The target was a bacterial Rrf2 family transcriptional regulator.

Target sequence: MEAIRRNTDYALRIVVGLTCNYGKGLLSAKTLAEDADISFGLAAKLLQKLASAKLVKSVMGKDGGFELAKNPANIRLYDVIAAIQGNLYLNRCLADPKSCPKSPKCPIGKKLVGLQNYIEQYLKDITLNELLK

Starting minibinder sequence: VSEDTYNEASRMYLDFLKEDRENEDGDGPLTYEIPMNIFKDMVHEVDGEVSPAEAEEAFHRFMAWYNSQ

Co-folded model of the target and the binder:
Amino acid sequence: MEAIRRNTDYALRIVVGLTCNYGKGLLSAKTLAEDADISFGLAAKLLQKLASAKLVKSVMGKDGGFELAKNPANIRLYDVIAAIQGNLYLNRCLADPKSCPKSPKCPIGKKLVGLQNYIEQYLKDITLNELLK
Amino acid sequence: VSEDTYNEASRMYLDFLKEDRENEDGDGPLTYEIPMNIFKDMVHEVDGEVSPAEAEEAFHRFMAWYNSQ
């Protein structure tokens, strides 16, 4: 099981496209799907999840489409990941402490929480604008 | 929404549901607005002149049919 799930990876492709086009108008769901190499339906779902998280705006109508809801310098990479897959966990014990017989007193778990916090902060320090450099 | 547009969007949505069910990445339960907005995106792809209100009506019609299955 990957730390970054497949649909999250596809959503990251979509937001890179929206980042590249920020300030230049709207992109259609069809264009975003083609550029990400995914089906229209999957792109539409991911775009609507991103819109629900307030990262993307949709505009209906003849010249409608999608754009980032705010400046890509103000959207964290972590925000996109969380919008699609929720919190990122290093293992099952961290994701579901009730399933772990040693939680919360596990010495391995204590060290992995530290690493998980470091990874989360690393992702929170990256903005979408920085992905283009 | 014309019958042709409704039928095409409905087929696109049914195809999406099948693909999504087969996807191992699967999402948890979605709020009603996300499925509705996916359907509206499909209506707009078929006929970009359809208003948001017309697209929403088409979704409600689809759901009434779908829930009767």

All structures and binding effects described here were computed, and none was measured.

## Step 1: D27R

Predicted binding after D27R was worse than that of the starting design, which remained the baseline. The binder's D27, in a loop, had formed salt bridges with target K45 and K49, whereas arginine found no lasting partner. The edit put a positive charge beside the lysines, probably trading attraction for repulsion.

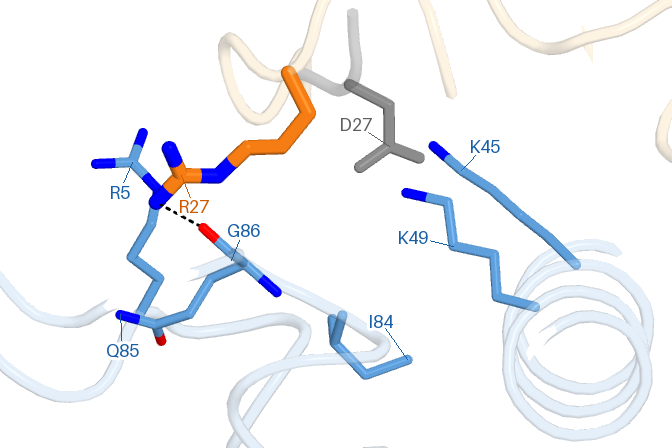
D27R near target K45 and K49, with the old side chain in gray, the new one in orange and target residues in blue. Only one of the repeated predictions is pictured each time, with dashes for its possible hydrogen bonds; only those that persist from model to model count as bonds in the text.

## Step 2: D27V

Put simply, D27V made the binder stick far less tightly in the prediction. Valine still leaned on target K49 but could not form the aspartate's salt bridges. Elsewhere, binder E45 gained a salt bridge to target K30, while binder G48 lost its backbone hydrogen bond to target K62. Together with D27R, this suggested that position 27 needed its negative charge.

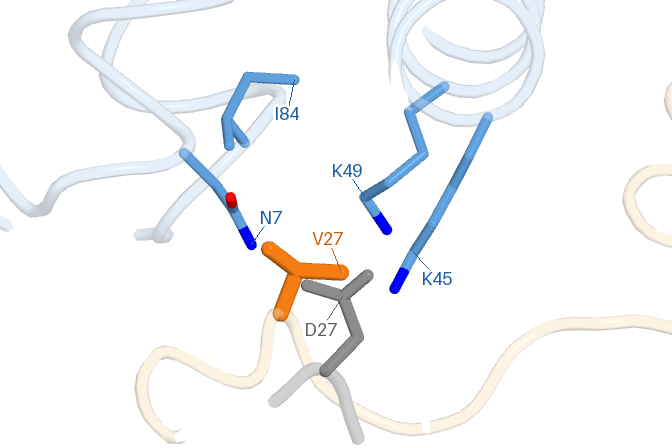
D27V with target N7, K45, K49 and I84.

## Step 3: N23D

The computed consequence of N23D was weakened binding. The binder's loop asparagine had hydrogen-bonded to target R6 and N7. Aspartate kept the bond to N7 and formed a salt bridge with R6, and binder L30 settled against target K45. These contacts looked favorable and did not explain the loss.

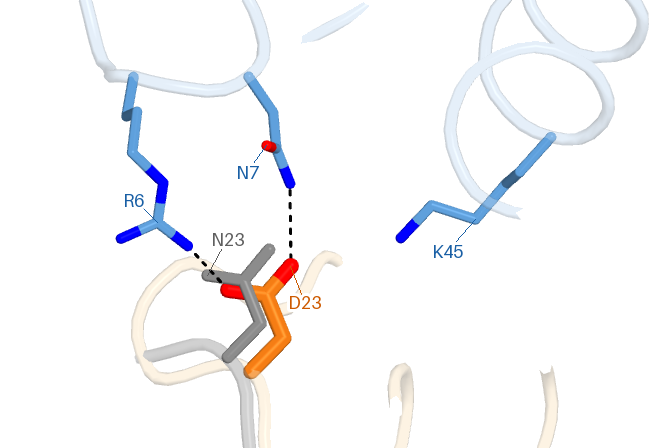
N23D with target R6, N7 and K45.

## Step 4: E19Y

The E19Y variant was predicted to lose a great deal of affinity. From the binder's first helix, E19 had hydrogen-bonded to target S39; tyrosine gave up that bond and only grazed target L42. A carboxylate is a good acceptor for a serine hydroxyl, and the bulky ring apparently offered little in its place.

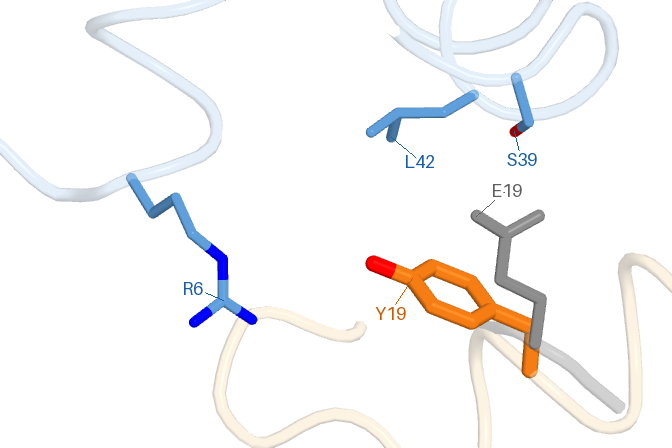
E19Y with target R6, S39 and L42.

## Step 5: I34E

For I34E, the direction of predicted binding was downward. I34, in the binder's second helix, had rested against target K49 and S52. Glutamate left S52 and formed a salt bridge with K49, while binder D27 lost its own bridge to that lysine. The new charge pair may simply have displaced an existing one, at the cost of some nonpolar contact.

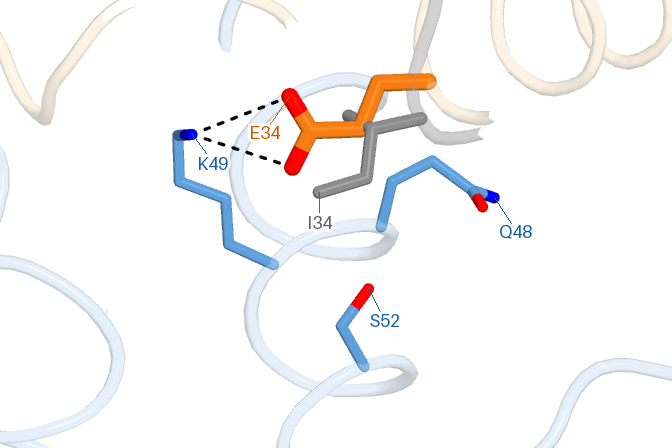
I34E with target Q48, K49 and S52.

## Step 6: D20Y

With D20Y, modelled binding dropped sharply. D20, in the binder's first helix, had lain against target K45 and formed a salt bridge with it. The tyrosine variant could not be placed reliably on the target, so its contacts were unknown. The lost charge and the added bulk were both plausible causes.

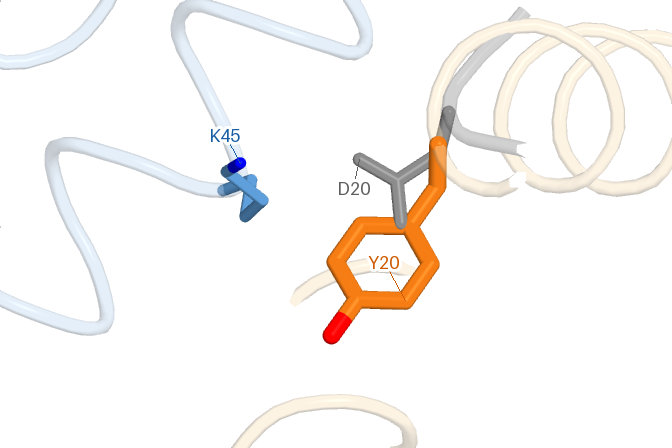
D20Y with target K45.

## Step 7: E45N

Predicted binding after E45N was on par with the baseline, and the edit was not kept. E45, in the binder's second helix, had touched target K30 and F40, and the shorter asparagine reached only F40. Neither the negative charge nor the contact with K30 seemed essential.

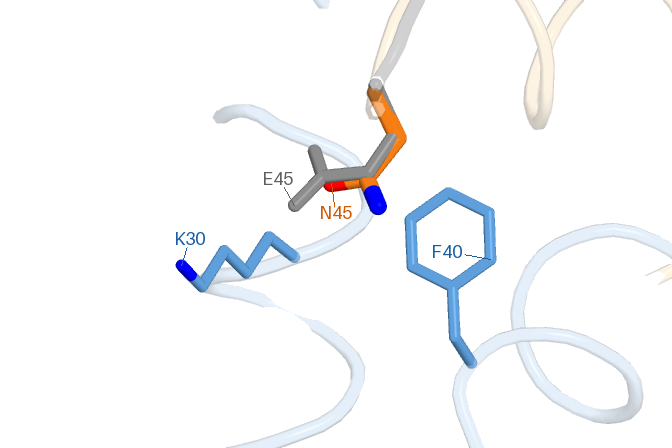
E45N with target K30 and F40.

## Step 8: F16Q

F16Q left the binder with a much looser predicted hold. The ring of F16, in the binder's first helix, had covered target G41 and K45, and with glutamine no dependable arrangement of the complex emerged. Glycine leaves an open patch on a helix, which a broad nonpolar ring probably filled better than a flexible amide could.

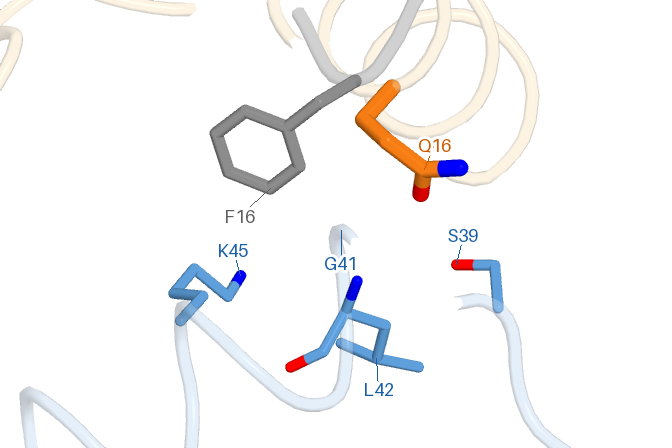
F16Q laid onto the earlier design's pose, with target S39, G41, L42 and K45.

## Step 9: N23S

N23S resulted in stronger predicted binding, and this variant became the baseline. The binder's loop asparagine had hydrogen-bonded to target R6 and N7, yet serine made no persistent contact with the target, so the contacts did not account for the gain. Since aspartate had engaged the same residues and fared worse, a smaller side chain may just have suited the loop better.

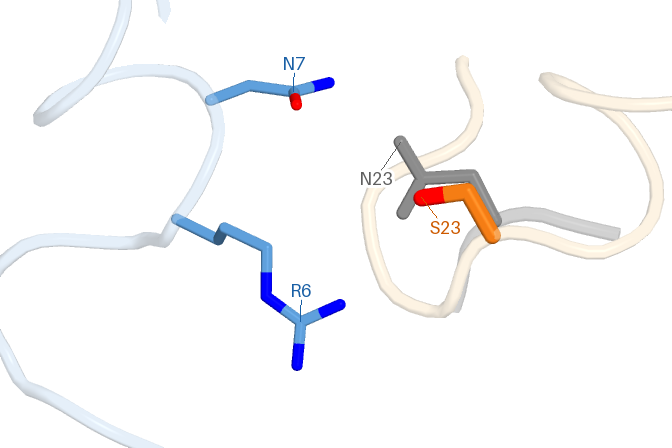
N23S with target R6 and N7.

## Step 10: D41F

The D41F variant was expected to lose affinity relative to the new baseline. D41, in the binder's second helix, had touched target F40 and A44 and hydrogen-bonded to target Q48. Phenylalanine spread across target F40, Q48, M60 and F66, and binder N37 took up a hydrogen bond to Q48. However, binder I34 and I38 lost contact with target K49 and Q48, respectively, so the ring may have won its place by disturbing the rest of the helix.

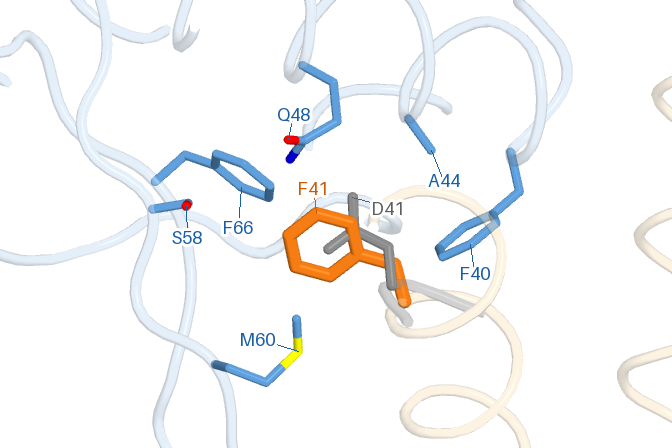
D41F with target F40, A44, Q48, M60 and F66.

## Step 11: H44F

H44F moved computed binding downward. H44, in the binder's second helix, had rested on target M60; phenylalanine kept that contact and also reached target G61. The added contact did not explain the decline, although a polar ring may be a better neighbor for the exposed backbone of this target loop.

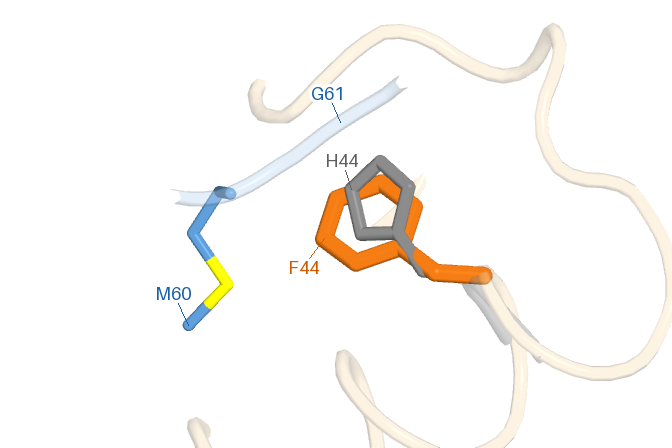
H44F with target M60 and G61.

## Step 12: E19G

With E19G, predicted binding fell steeply. Glycine removed the binder side chain that had hydrogen-bonded to target S39, and the resulting complex was too uncertain to interpret. Glycine might also have loosened the first helix, but the similarly large loss with tyrosine pointed to the missing glutamate as the common cause.

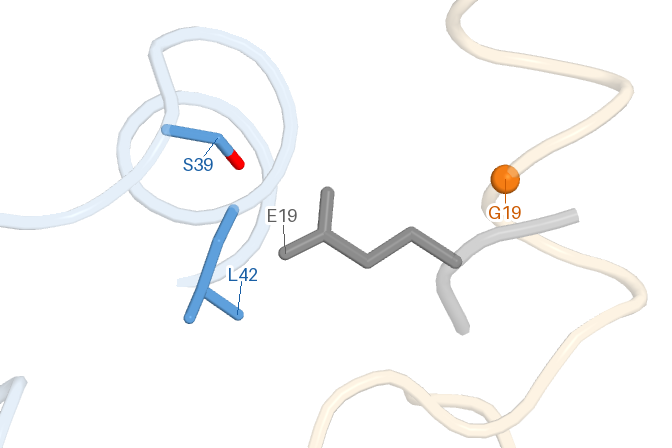
E19G with target S39 and L42.

## Step 13: F16I

Modelled binding after F16I was far worse than the baseline's. Isoleucine still touched target G41 but no longer reached target K45, and binder I38 lost its contact with target A44. Hydrophobicity alone was apparently not enough here, as a short, branched side chain lacks the reach and flat face of the ring.

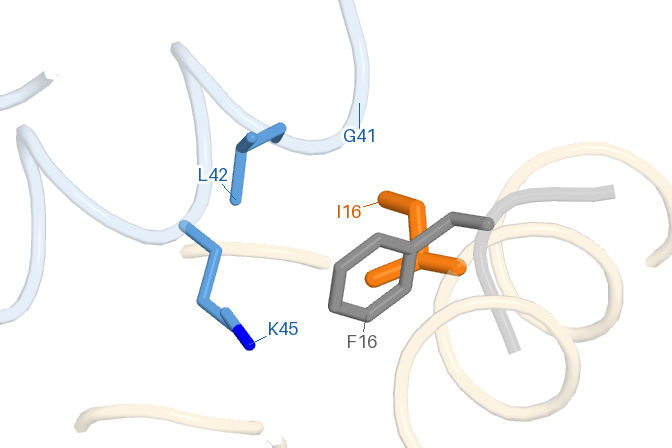
F16I with target G41, L42 and K45.

## Step 14: I38L

In the prediction, I38L made the binder hold on much less tightly. I38, in the binder's second helix, had nestled against target A44, K45 and Q48, and leucine kept A44 and K45 but lost Q48. The side chains are isomers that differ in where they branch, so the large penalty suggested a close requirement for shape, though the contacts changed only modestly.

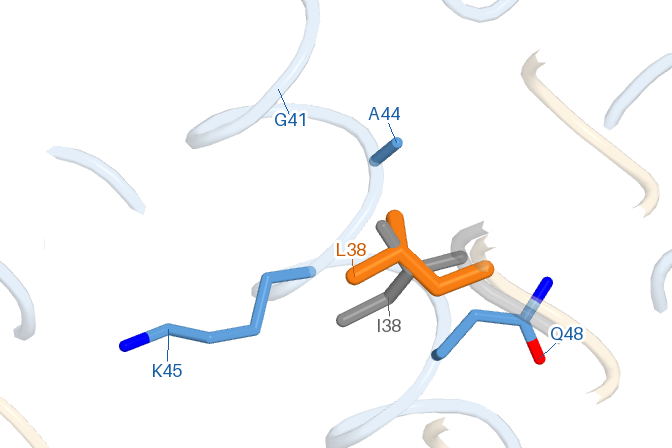
I38L with target G41, A44, K45 and Q48.

## Step 15: F16S

The predicted consequence of F16S was greatly weakened binding. The binder lost the ring that had lain over target G41 and K45, and no trustworthy placement was found. Glutamine, isoleucine and serine had now all fallen far short, consistent with a site that needed a large aromatic surface.

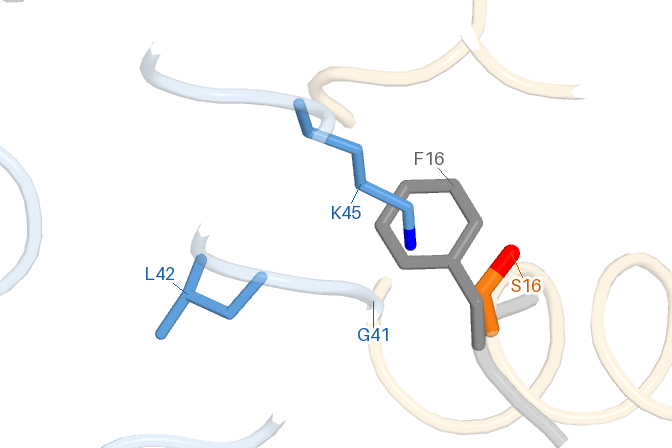
F16S with target G41, L42 and K45.

## Step 16: E45R

The E45R variant was computed to lose much of its affinity. Arginine stayed against target F40 but left target K30, and binder H44 came away from target M60. Asparagine had given up the K30 contact without penalty, so the likelier trouble was a long, positively charged side chain close to that lysine.

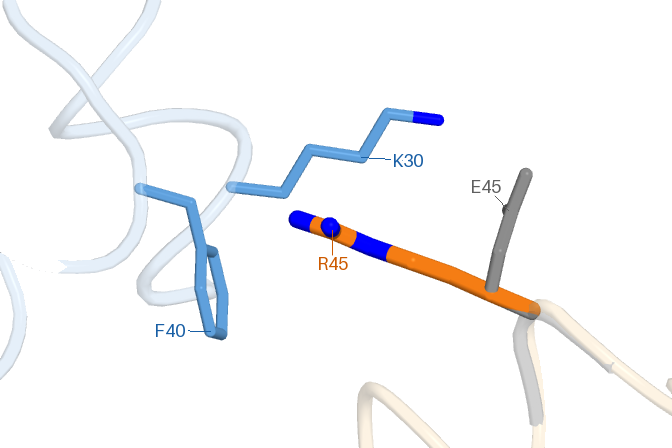
E45R with target K30 and F40, the old binder laid onto the new pose.

## Step 17: K40Y

K40Y sent predicted binding sharply downward. The binder's K40, in the second helix, had lain against target M60, presumably through its flexible aliphatic stem. A rigid ring may not have fitted there, but the variant's position on the target was too doubtful to tell.

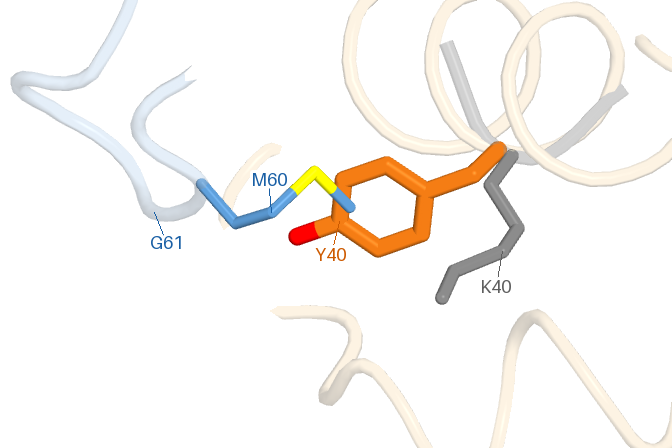
K40Y laid onto the earlier design's pose, with target M60 and G61.

## Step 18: P35A

With P35A, predicted binding rose, and the edit joined N23S in the baseline. Neither proline nor alanine, in the binder's second helix, stayed in touch with the target. The changes came in the preceding binder loop: D27 gained a hydrogen bond to target N7, D25 lost one to the backbone of N7, and L30 met target K45. Replacing the rigid proline with helix-friendly alanine may have let that loop settle more comfortably.

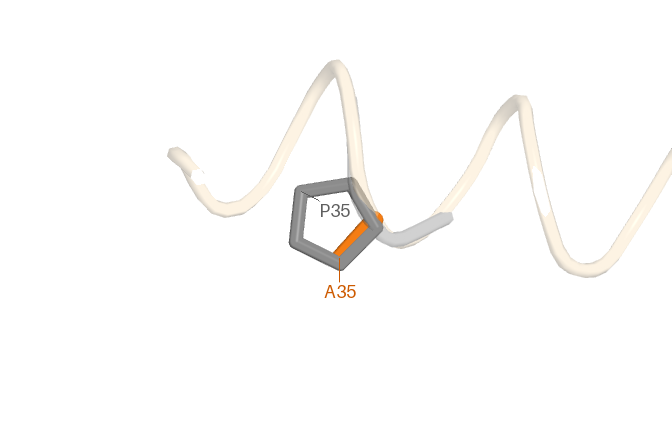
P35A, with no target residue close enough to be drawn.

## Step 19: D20N

Computed binding after D20N was worse than that of the baseline. The binder's salt bridge to target K45 became a hydrogen bond, and binder D41 lost contact with target F40. Asparagine has nearly the shape of aspartate, so this result, like D20Y, suggested that the charge mattered.

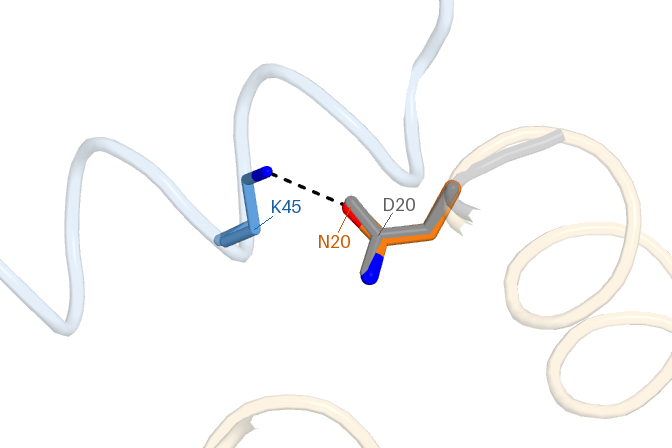
D20N with target K45.

## The final design

The best design carried N23S and P35A and no other edit. It was predicted to bind far better than the starting design, with a confidently modelled interface.

Final sequence: VSEDTYNEASRMYLDFLKEDRESEDGDGPLTYEIAMNIFKDMVHEVDGEVSPAEAEEAFHRFMAWYNSQ

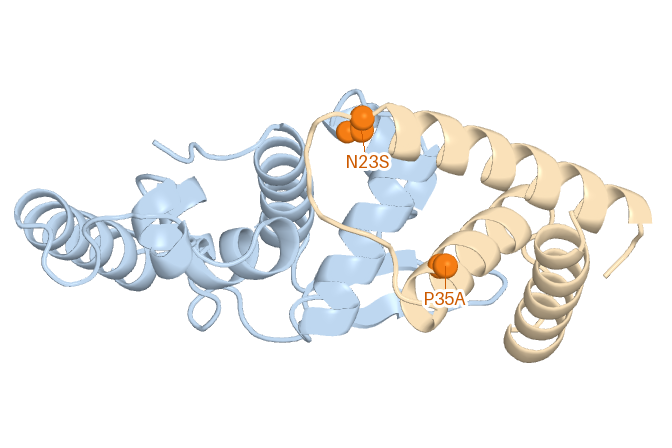
The whole final complex, with the target in pale blue, the binder in pale orange and the changed side chains, S23 and A35, as orange spheres.

## What this target wants from a binder

The predictions favored closely fitting nonpolar side chains against the target helix running from F40 to K49. The binder did best with phenylalanine at 16, over target G41 and K45, and isoleucine at 38, against target A44, K45 and Q48. Even hydrophobic replacements were costly. Binder M12 and M42 also touched target F40 but were never varied.

Around that core, the predictions favored acidic binder residues: D20 and D27 facing target K45, and E19 bonded to target S39. They argued against removing those charges, or placing arginine at binder 27 or 45 near the target's lysines, although neutral asparagine was tolerated at 45. New aromatic side chains at binder 19, 20, 40, 41 and 44 were all disfavored, even where they added contacts.

The predicted gains came from small residues without steady target contacts of their own: serine at binder 23 and alanine in place of proline at 35. The favored approach was to preserve the core and its acidic rim, and to make modest edits in and beside the loop joining the binder's first two helices.